Interviewer: A tryptophan stands out on one of the target's strands, beside a helix. What is this protein, and what is meant to bind it?

Designer: The target is a eukaryotic UBC core domain-containing protein, possibly just one domain of it, and the binder is a nanobody. Every structure here is computed, and every verdict on binding is a prediction drawn from a modelled interface, not a measurement.

Interviewer: The target sequence is: MRHWTGTIIGPPNTVHDGRIYTLKIYCDENYPNKPPQVRFETRVAMNGVSDTGVVDLQRFPLLASWNREDTMEKVLVVLRREMASPANRKLPQPQEGTIY

The starting nanobody is: QVQLVESGGGLVQAGGSLRLSCAASESTLSRYVIGWFRQAPGPEREFVATILRDGDTKYYRNSVKGRFTISRDNAKNTVYLQMNNMKPEDTAVYYCAAAGSDIVGLVLLYEYWGQGTQVTVSS

Backbone model:
């Protein structure tokens, strides 16, 4: 199983603005035919992310129908875009920089 | 493919300073976003700082803001982490890492990693 480290810079004009999120992405030999496992290391409150930081890709329409052309980078881009969605942009957040 | 080599680690007293360097063996670092991570005893590497390809856009872990400075010298093909006012909790193996993202630079995948350099801060 291969693992990757990613970061997301929180989008402007949201409660996430200026925050740095570190994520772990785990790929087995079935990637990219099957989606990666994705977990936030930095605490975040947003739809589709569990109380332990695990990302449920099925909760994100652009990722729910995974295909082999999708990438780990697209996962990060979609997650960042969702931070700015109406459901998340003003959602109360944990203390900045805390981890799970 | 790029191979990264860290240097500048060592032993320092609390309140002291060290400067870490990250150099590439064959490639121009200016094509990459460079980050520093560290690993204390424990399972996870934690983010420390990153510098984008423009050399001016920088992000820091909150616990090091105001104490650490990341910089980039393209003429020397080197990225530096200046660590001032060091604390015992900064003790870790420090790794530099490279990401080749061309999208706005706001989501990064770190693909290439150095071997690490030990930093020990004595109280």
């Amino acid at each position: 199983m291969r693992h990757w480290t990613g970061t997301i810079i929180g989008p402007p004009n949201t409660v996430h603005d200026g925050r740095i999120y570190t994520l772990k992405i785990y790929c087995d030999e079935n990637y990219p035919n099957k989606p990666p496992q994705v977990r936030f290391e930095t605490r975040v409150a947003m739809n589709g992310v569990s109380d332990t930081g695990v990302v449920d890709l099925q909760r994100f329409p652009l990722l729910a129908s995974w295909n082999r052309e999708d990438t780990m980078e697209k996962v990060l881009v979609v997650l960042r875009r969702e931070m700015a969605s109406p459901a998340n942009r003003k959602l109360p957040q944990p203390q900045e920089g805390t981890i799970y | 493919q790029v191979q990264l080599v860290e240097s500048g680690g060592g032993l320092v007293q609390a309140g002291g300073s060290l400067r870490l360097s990250c150099a590439a063996s064959e490639s121009t670092l200016s094509r990459y976003v460079i980050g520093w991570f560290r690993q204390a005893p424990g399972p996870e590497r934690e983010f420390v700082a990153t510098i984008l390809r423009d050399g001016d856009t920088k992000y820091y872990r909150n616990s090091v803001k105001g104490r650490f400075t990341i910089s980039r010298d393209n003429a020397k093909n080197t990225v530096y982490l200046q660590m001032n006012n060091m604390k015992p909790e900064d003790t870790a193996v420090y790794y530099c890492a490279a990401a080749g993202s061309d999208i706005v630079g706001l989501v990064l995948l770190y693909e290439y990693w150095g071997q690490g350099t030990q930093v020990t801060v004595s109280s």

Numbering runs sequentially along each chain, with no antibody scheme. How do the two meet?

Designer: The binder's CDR3 loop runs along a target strand, making backbone hydrogen bonds with Thr5, Thr7 and Ile9. Its side chains reach that tryptophan, Trp4, and the target helix carrying Met72, Glu73, Leu76, Val77 and Arg80. CDR2 and the framework cover neighbouring surface, including target Ile20. Each mutant is compared with the baseline, the best design so far.

Interviewer: Binder Glu111, in CDR3, rests against target Trp4. What does Glu111Asp do?

Designer: Predicted affinity is lower, so the glutamate stays. Aspartate only grazes Trp4. It keeps the charge but is a carbon shorter, which suggests that this position needs enough reach to lie against the ring.

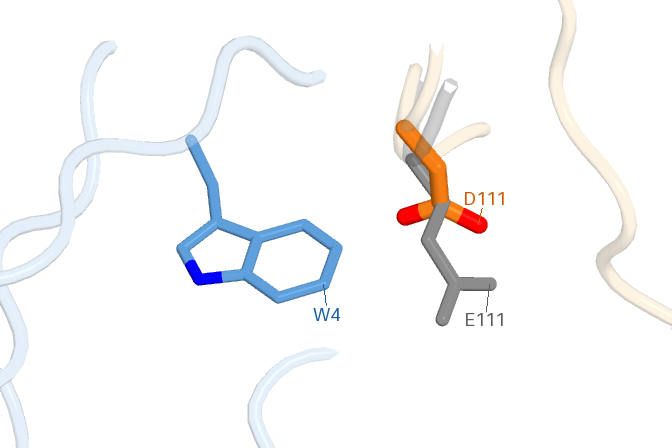
Glu111Asp beside target Trp4, with the old side chain gray, the new one orange and target residues blue. Only one of the repeated predictions is pictured each time, with dashes for its possible hydrogen bonds; the discussion ignores those that don't recur across predictions.

Interviewer: Leu109, also in CDR3, nestles against Met72, Glu73 and Leu76 of the target helix. How does Leu109Ser fare?

Designer: It ranks far lower. The mutant has no reliable modelled placement, so its contacts are unknown. Small, polar serine probably leaves a largely nonpolar patch unfilled.

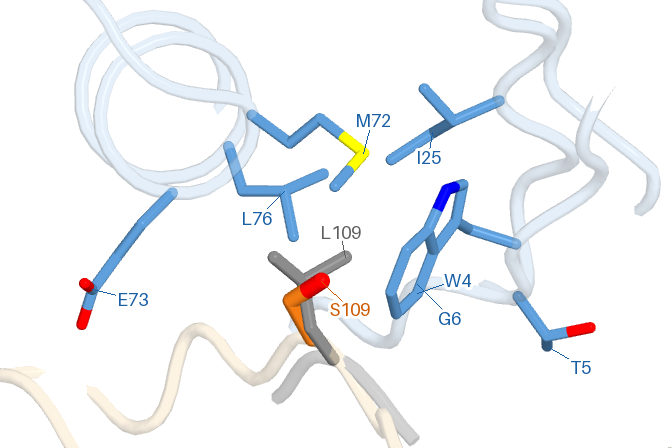
Leu109Ser among target residues including Trp4, Met72, Glu73 and Leu76.

Interviewer: In CDR3, Ile103 touches target Glu73, while Tyr110 lies on target Thr7 and bonds to Thr5, backbone to backbone. What about Ile103Thr + Tyr110Gln?

Designer: The pair is predicted to be damaging, and the binder's position becomes uncertain. Both swaps trade hydrophobic surface for polar groups, which may weaken packing, but their effects cannot be separated.

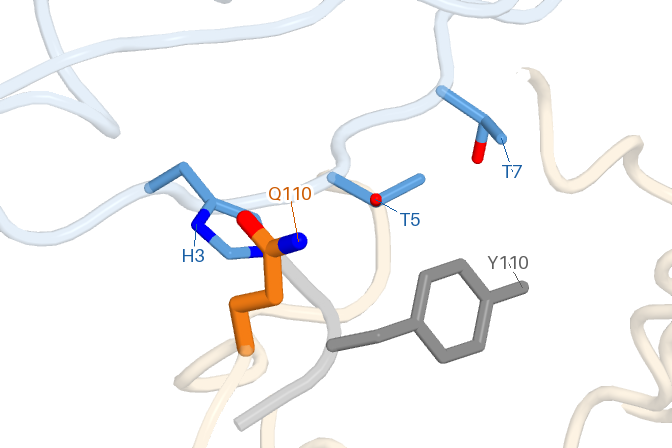
Tyr110Gln laid onto the baseline's pose, with target His3, Thr5 and Thr7.

Interviewer: Binder Leu108 pairs its backbone with that of target Thr7. What happens with Leu108Arg?

Designer: This mutant ranks lower, with no trustworthy pose to inspect. Arginine can offer the same backbone bond, so the side chain is the likely cause. A long, charged group may sit poorly in this stretch of CDR3.

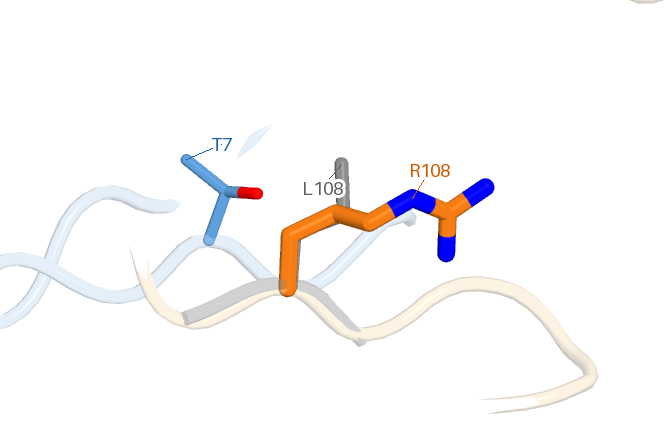
Leu108Arg next to target Thr7.

Interviewer: Binder Val107 leans on Leu76, Val77 and Arg80 of the target helix. And Val107Gly?

Designer: It is predicted to be tolerated, ranking about level, and the baseline keeps valine. Glycine just brushes target Thr7, Leu76 and Val77, and framework Asn62 loses its contact with target Glu96. Valine's packing apparently contributes less than its appearance suggests.

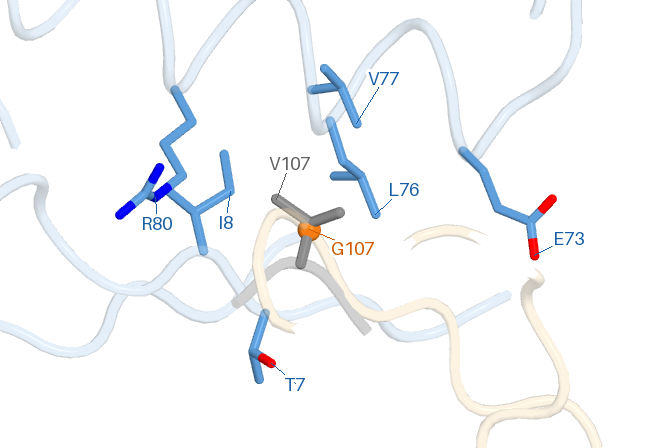
Val107Gly with target residues including Thr7, Leu76, Val77 and Arg80.

Interviewer: Over in CDR2, Tyr59 covers target Ile9 and Ile20. What comes of Tyr59Met?

Designer: Predicted affinity drops. Methionine loses Ile9 and hardly reaches Ile20, and binder Asn62 again parts from target Glu96. A flexible chain seems to cover these isoleucines less well than a flat ring, even though it is hydrophobic.

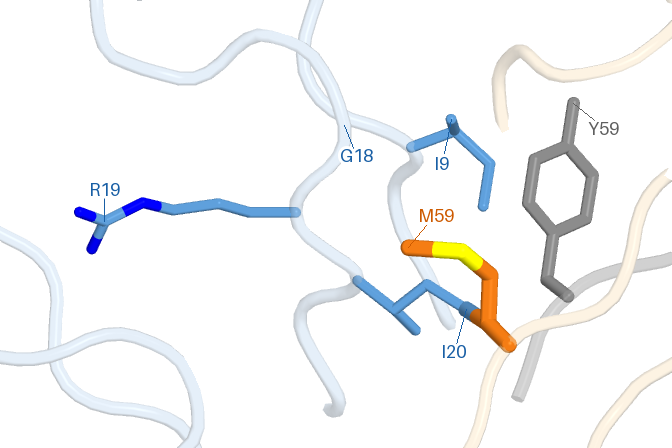
Tyr59Met near target Ile9, Gly18, Arg19 and Ile20.

Interviewer: Binder Leu106 bonds to the backbone of target Ile9 and touches both Ile9 and Arg80, while binder Leu109 sits against the helix. How does Leu106Ile + Leu109Arg rank?

Designer: Far lower, and no dependable arrangement emerges. I suspect the charge placed beside target Met72 and Leu76, given the serine result at 109, but the swap at 106 could contribute too.

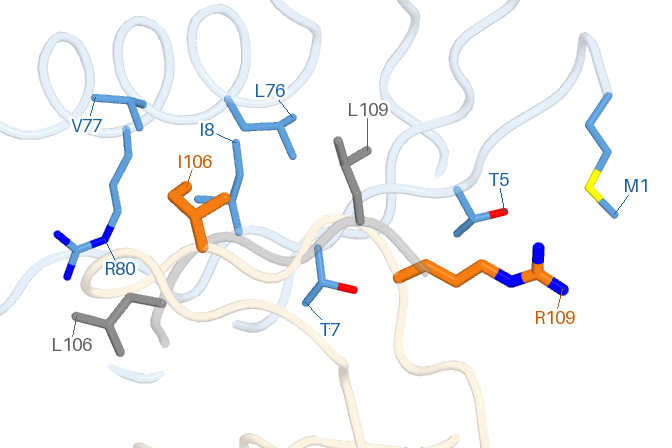
Leu106Ile + Leu109Arg with target residues including Thr5, Thr7, Leu76 and Arg80.

Interviewer: What about Tyr110Ser alone, replacing the binder ring that lies over target Thr7?

Designer: That is predicted to be severely damaging, and the pose is left in doubt. Serine could still bond to target Thr5 through its backbone, so the ring itself probably matters, perhaps by covering Thr7 and steadying the paired strands.

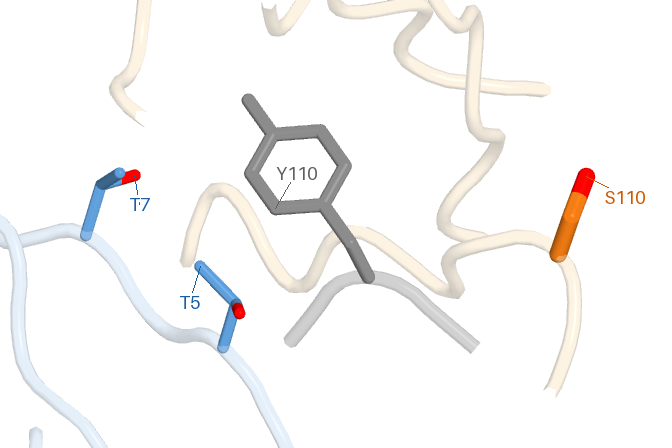
Tyr110Ser laid onto the baseline's pose, with target Thr5 and Thr7.

Interviewer: The baseline is still the starting design, with its Glu111 against target Trp4. What does Glu111Tyr give?

Designer: Predicted affinity is higher, and this mutant becomes the baseline. Tyrosine keeps the Trp4 contact and adds a hydrogen bond to target Glu73. Its ring plausibly suits the tryptophan, and it puts a hydrogen-bond donor near an acidic residue while removing a negative charge. Short, acidic aspartate offers none of that.

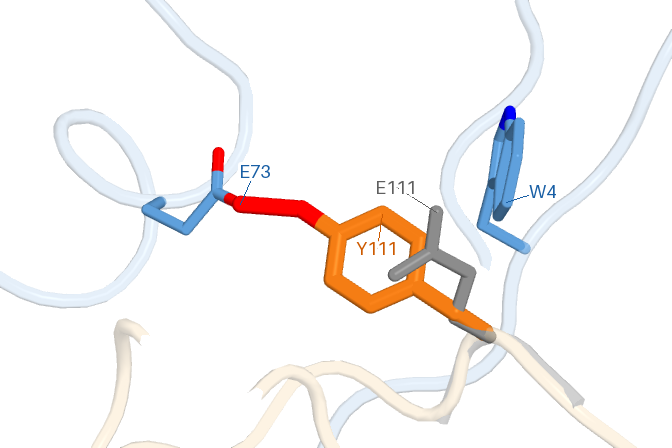
Glu111Tyr with target Trp4 and Glu73.

Interviewer: In this baseline, binder Tyr59 rests on target Ile9. How does Tyr59Glu do?

Designer: It ranks much lower. Glutamate contacts target Ile20 instead of Ile9. Holding a carboxylate against nonpolar side chains probably costs it water with no compensating partner, and the ring's coverage is gone as well.

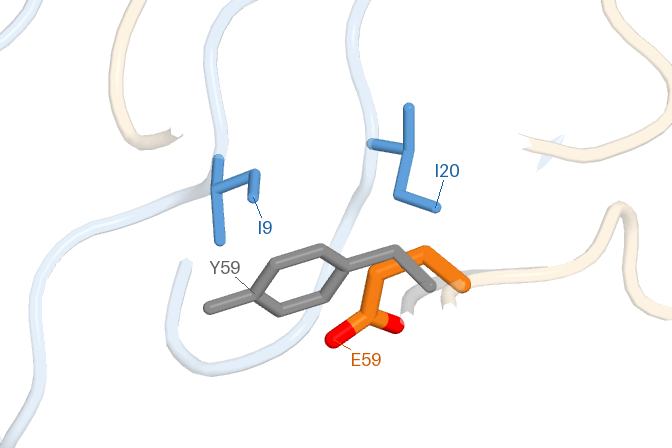
Tyr59Glu beside target Ile9 and Ile20.

Interviewer: Binder Leu106 touches target Ile9 and Arg80, and its neighbour Val107 meets target Leu76, Val77 and Arg80. What about Leu106Asp + Val107Phe?

Designer: Predicted affinity is lower. Aspartate keeps the backbone bond to Ile9 and gains a salt bridge and a hydrogen bond with Arg80, but no longer packs against Ile9. Phenylalanine touches target Glu73, Leu76 and Val77, leaving Arg80. Lost packing or the ring's bulk may outweigh the salt bridge.

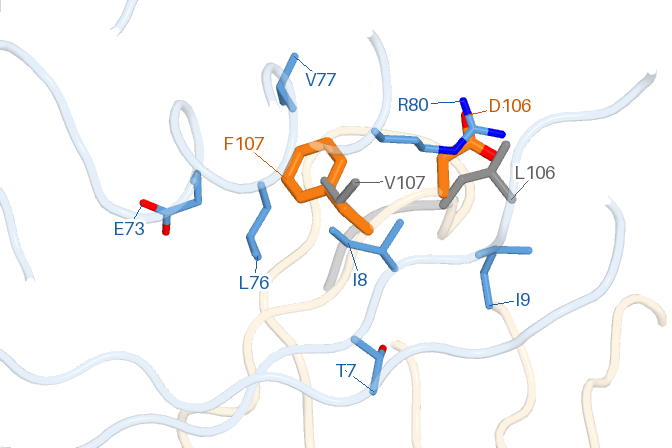
Leu106Asp + Val107Phe with target residues including Ile9, Glu73, Leu76, Val77 and Arg80.

Interviewer: Back at the CDR2 tyrosine on target Ile9, what does Tyr59Phe do?

Designer: Predicted affinity is essentially unchanged, and tyrosine stays. Phenylalanine holds the same Ile9 contact. Set beside methionine and glutamate, this suggests that the aromatic ring does the work and the hydroxyl is dispensable.

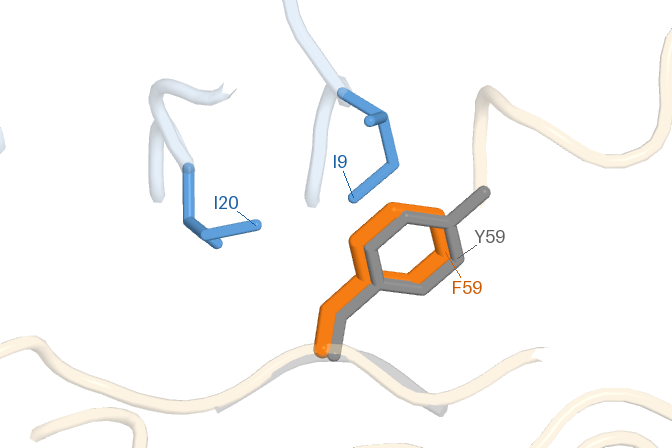
Tyr59Phe beside target Ile9 and Ile20.

Interviewer: Tyr59Gly + Leu109Lys changes both that ring and the binder leucine against target Met72, Glu73 and Leu76. Where does it land?

Designer: Far below the baseline, without a credible pose. Glycine removes the ring, and lysine brings charge to a mostly nonpolar patch. Either could explain the result, since both positions are sensitive when changed alone.

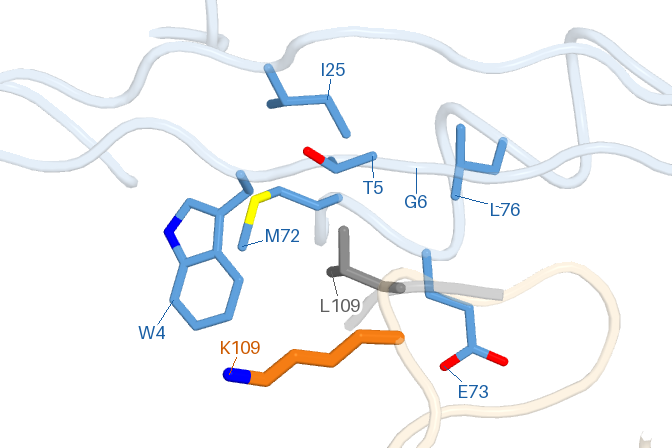
Leu109Lys among target residues including Trp4, Met72, Glu73 and Leu76.

Interviewer: Binder Ile103 has no stable target contact in this baseline, and Tyr110 still lies on target Thr7. What happens with Ile103Arg + Tyr110Leu?

Designer: Predicted affinity falls sharply. Arginine finds no lasting partner. Leucine keeps the backbone bond to target Thr5 but rests on Thr5 instead of Thr7, while binder Leu108 picks up contact with Thr7. This fits a need for the ring at 110, although the arginine may share the blame.

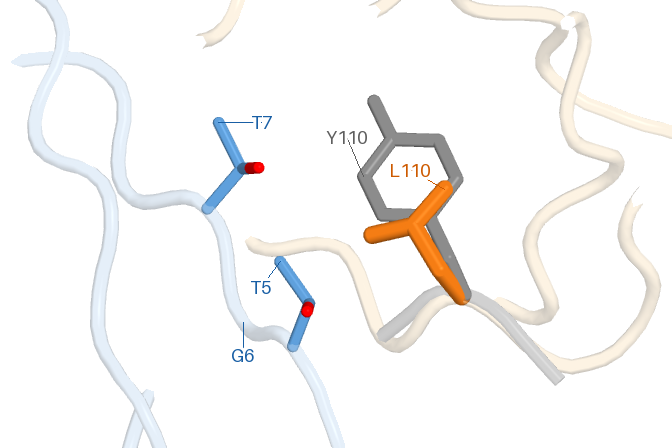
Tyr110Leu with target Thr5, Gly6 and Thr7.

Interviewer: Thr57, in CDR2, makes no consistent contact with the target. How about Thr57Arg?

Designer: It is predicted to be advantageous, so Arg57 joins Tyr111 in the baseline. The arginine has no persistent contact with the target either, so the contacts do not explain the gain.

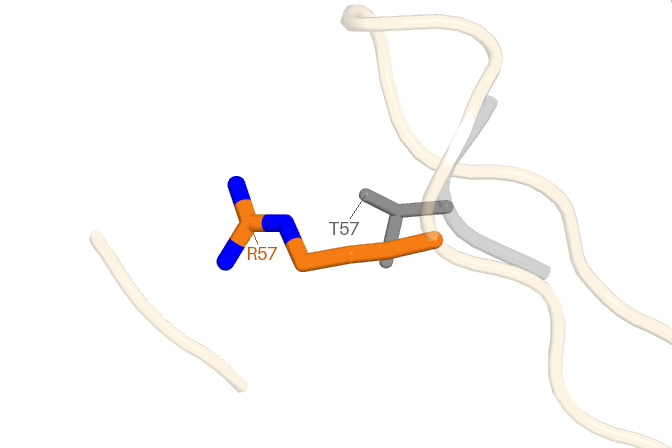
Thr57Arg, with no target residue close enough to be drawn.

Interviewer: In CDR3, Gly105 has no regular target partner, while Leu106 meets target Ile9 and Arg80. What does Gly105Phe + Leu106Glu do?

Designer: The mutant ranks lower. Glutamate preserves leucine's contacts, backbone bond included, and phenylalanine gains no firm contact. The contacts show no cause, though losing glycine's flexibility might strain the loop.

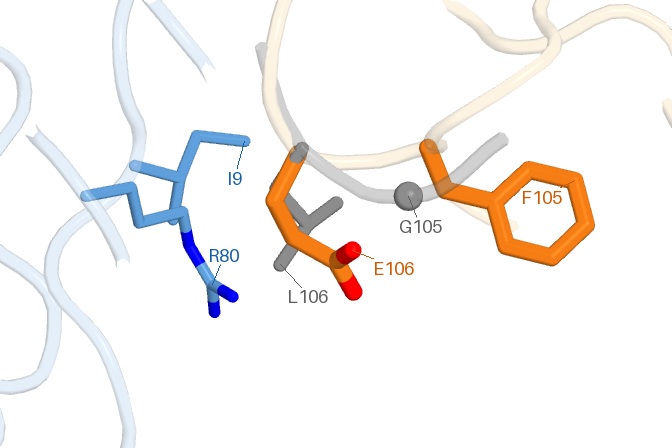
Gly105Phe + Leu106Glu with target Ile9 and Arg80.

Interviewer: And Leu106Glu + Leu108Ile, changing that same binder leucine and the one whose backbone pairs with target Thr7?

Designer: It ranks higher, and both swaps are kept. Both backbone bonds persist, Glu106 lies against target Ile9 and Arg80, and framework Phe47 gains contact with target Thr7. Glutamate retains the Ile9 packing that aspartate loses, and its charge may suit Arg80, though no salt bridge appears. Branched isoleucine may favor the strand shape. Neither swap is tested alone, so the credit belongs to the pair.

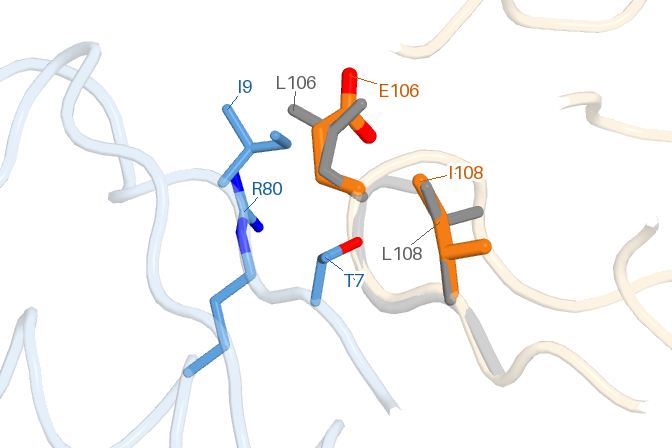
Leu106Glu + Leu108Ile with target Thr7, Ile9 and Arg80.

Interviewer: Which design ranks highest overall?

Designer: The one carrying Thr57Arg + Leu106Glu + Leu108Ile + Glu111Tyr. Its predicted affinity is far higher than the starting design's, and its interface is modelled with confidence.

Its sequence is: QVQLVESGGGLVQAGGSLRLSCAASESTLSRYVIGWFRQAPGPEREFVATILRDGDRKYYRNSVKGRFTISRDNAKNTVYLQMNNMKPEDTAVYYCAAAGSDIVGEVILYYYWGQGTQVTVSS

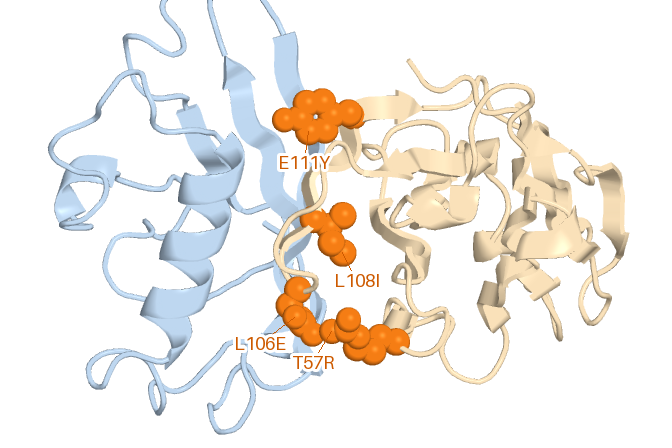
The whole final complex, with the target pale blue, the binder pale orange and side chains that differ from the start as orange spheres.

Interviewer: So what does this target want from a binder?

Designer: The predictions favor a CDR3 whose backbone at 106, 108 and 110 pairs with target Ile9, Thr7 and Thr5. Along it, they favor leucine at 109 against the helix, tyrosine at 110 over Thr7, and tyrosine at 111 reaching Trp4 and Glu73. Glutamate at 106 and isoleucine at 108 are favored together, while 107 tolerates losing its side chain.

In CDR2, they favor an aromatic ring at 59 over target Ile9 and, for unclear reasons, arginine at 57. Framework Phe37 and Trp113 rest on target Thr5, and framework Glu44 forms a salt bridge with target Arg39, but no swap tests their importance.

The predictions argue against small polar residues at 109 or 110, losing the ring at 59, arginine at 108 and aspartate at 111. Positive charge at 109 also looks unfavorable, though it appears only alongside other swaps.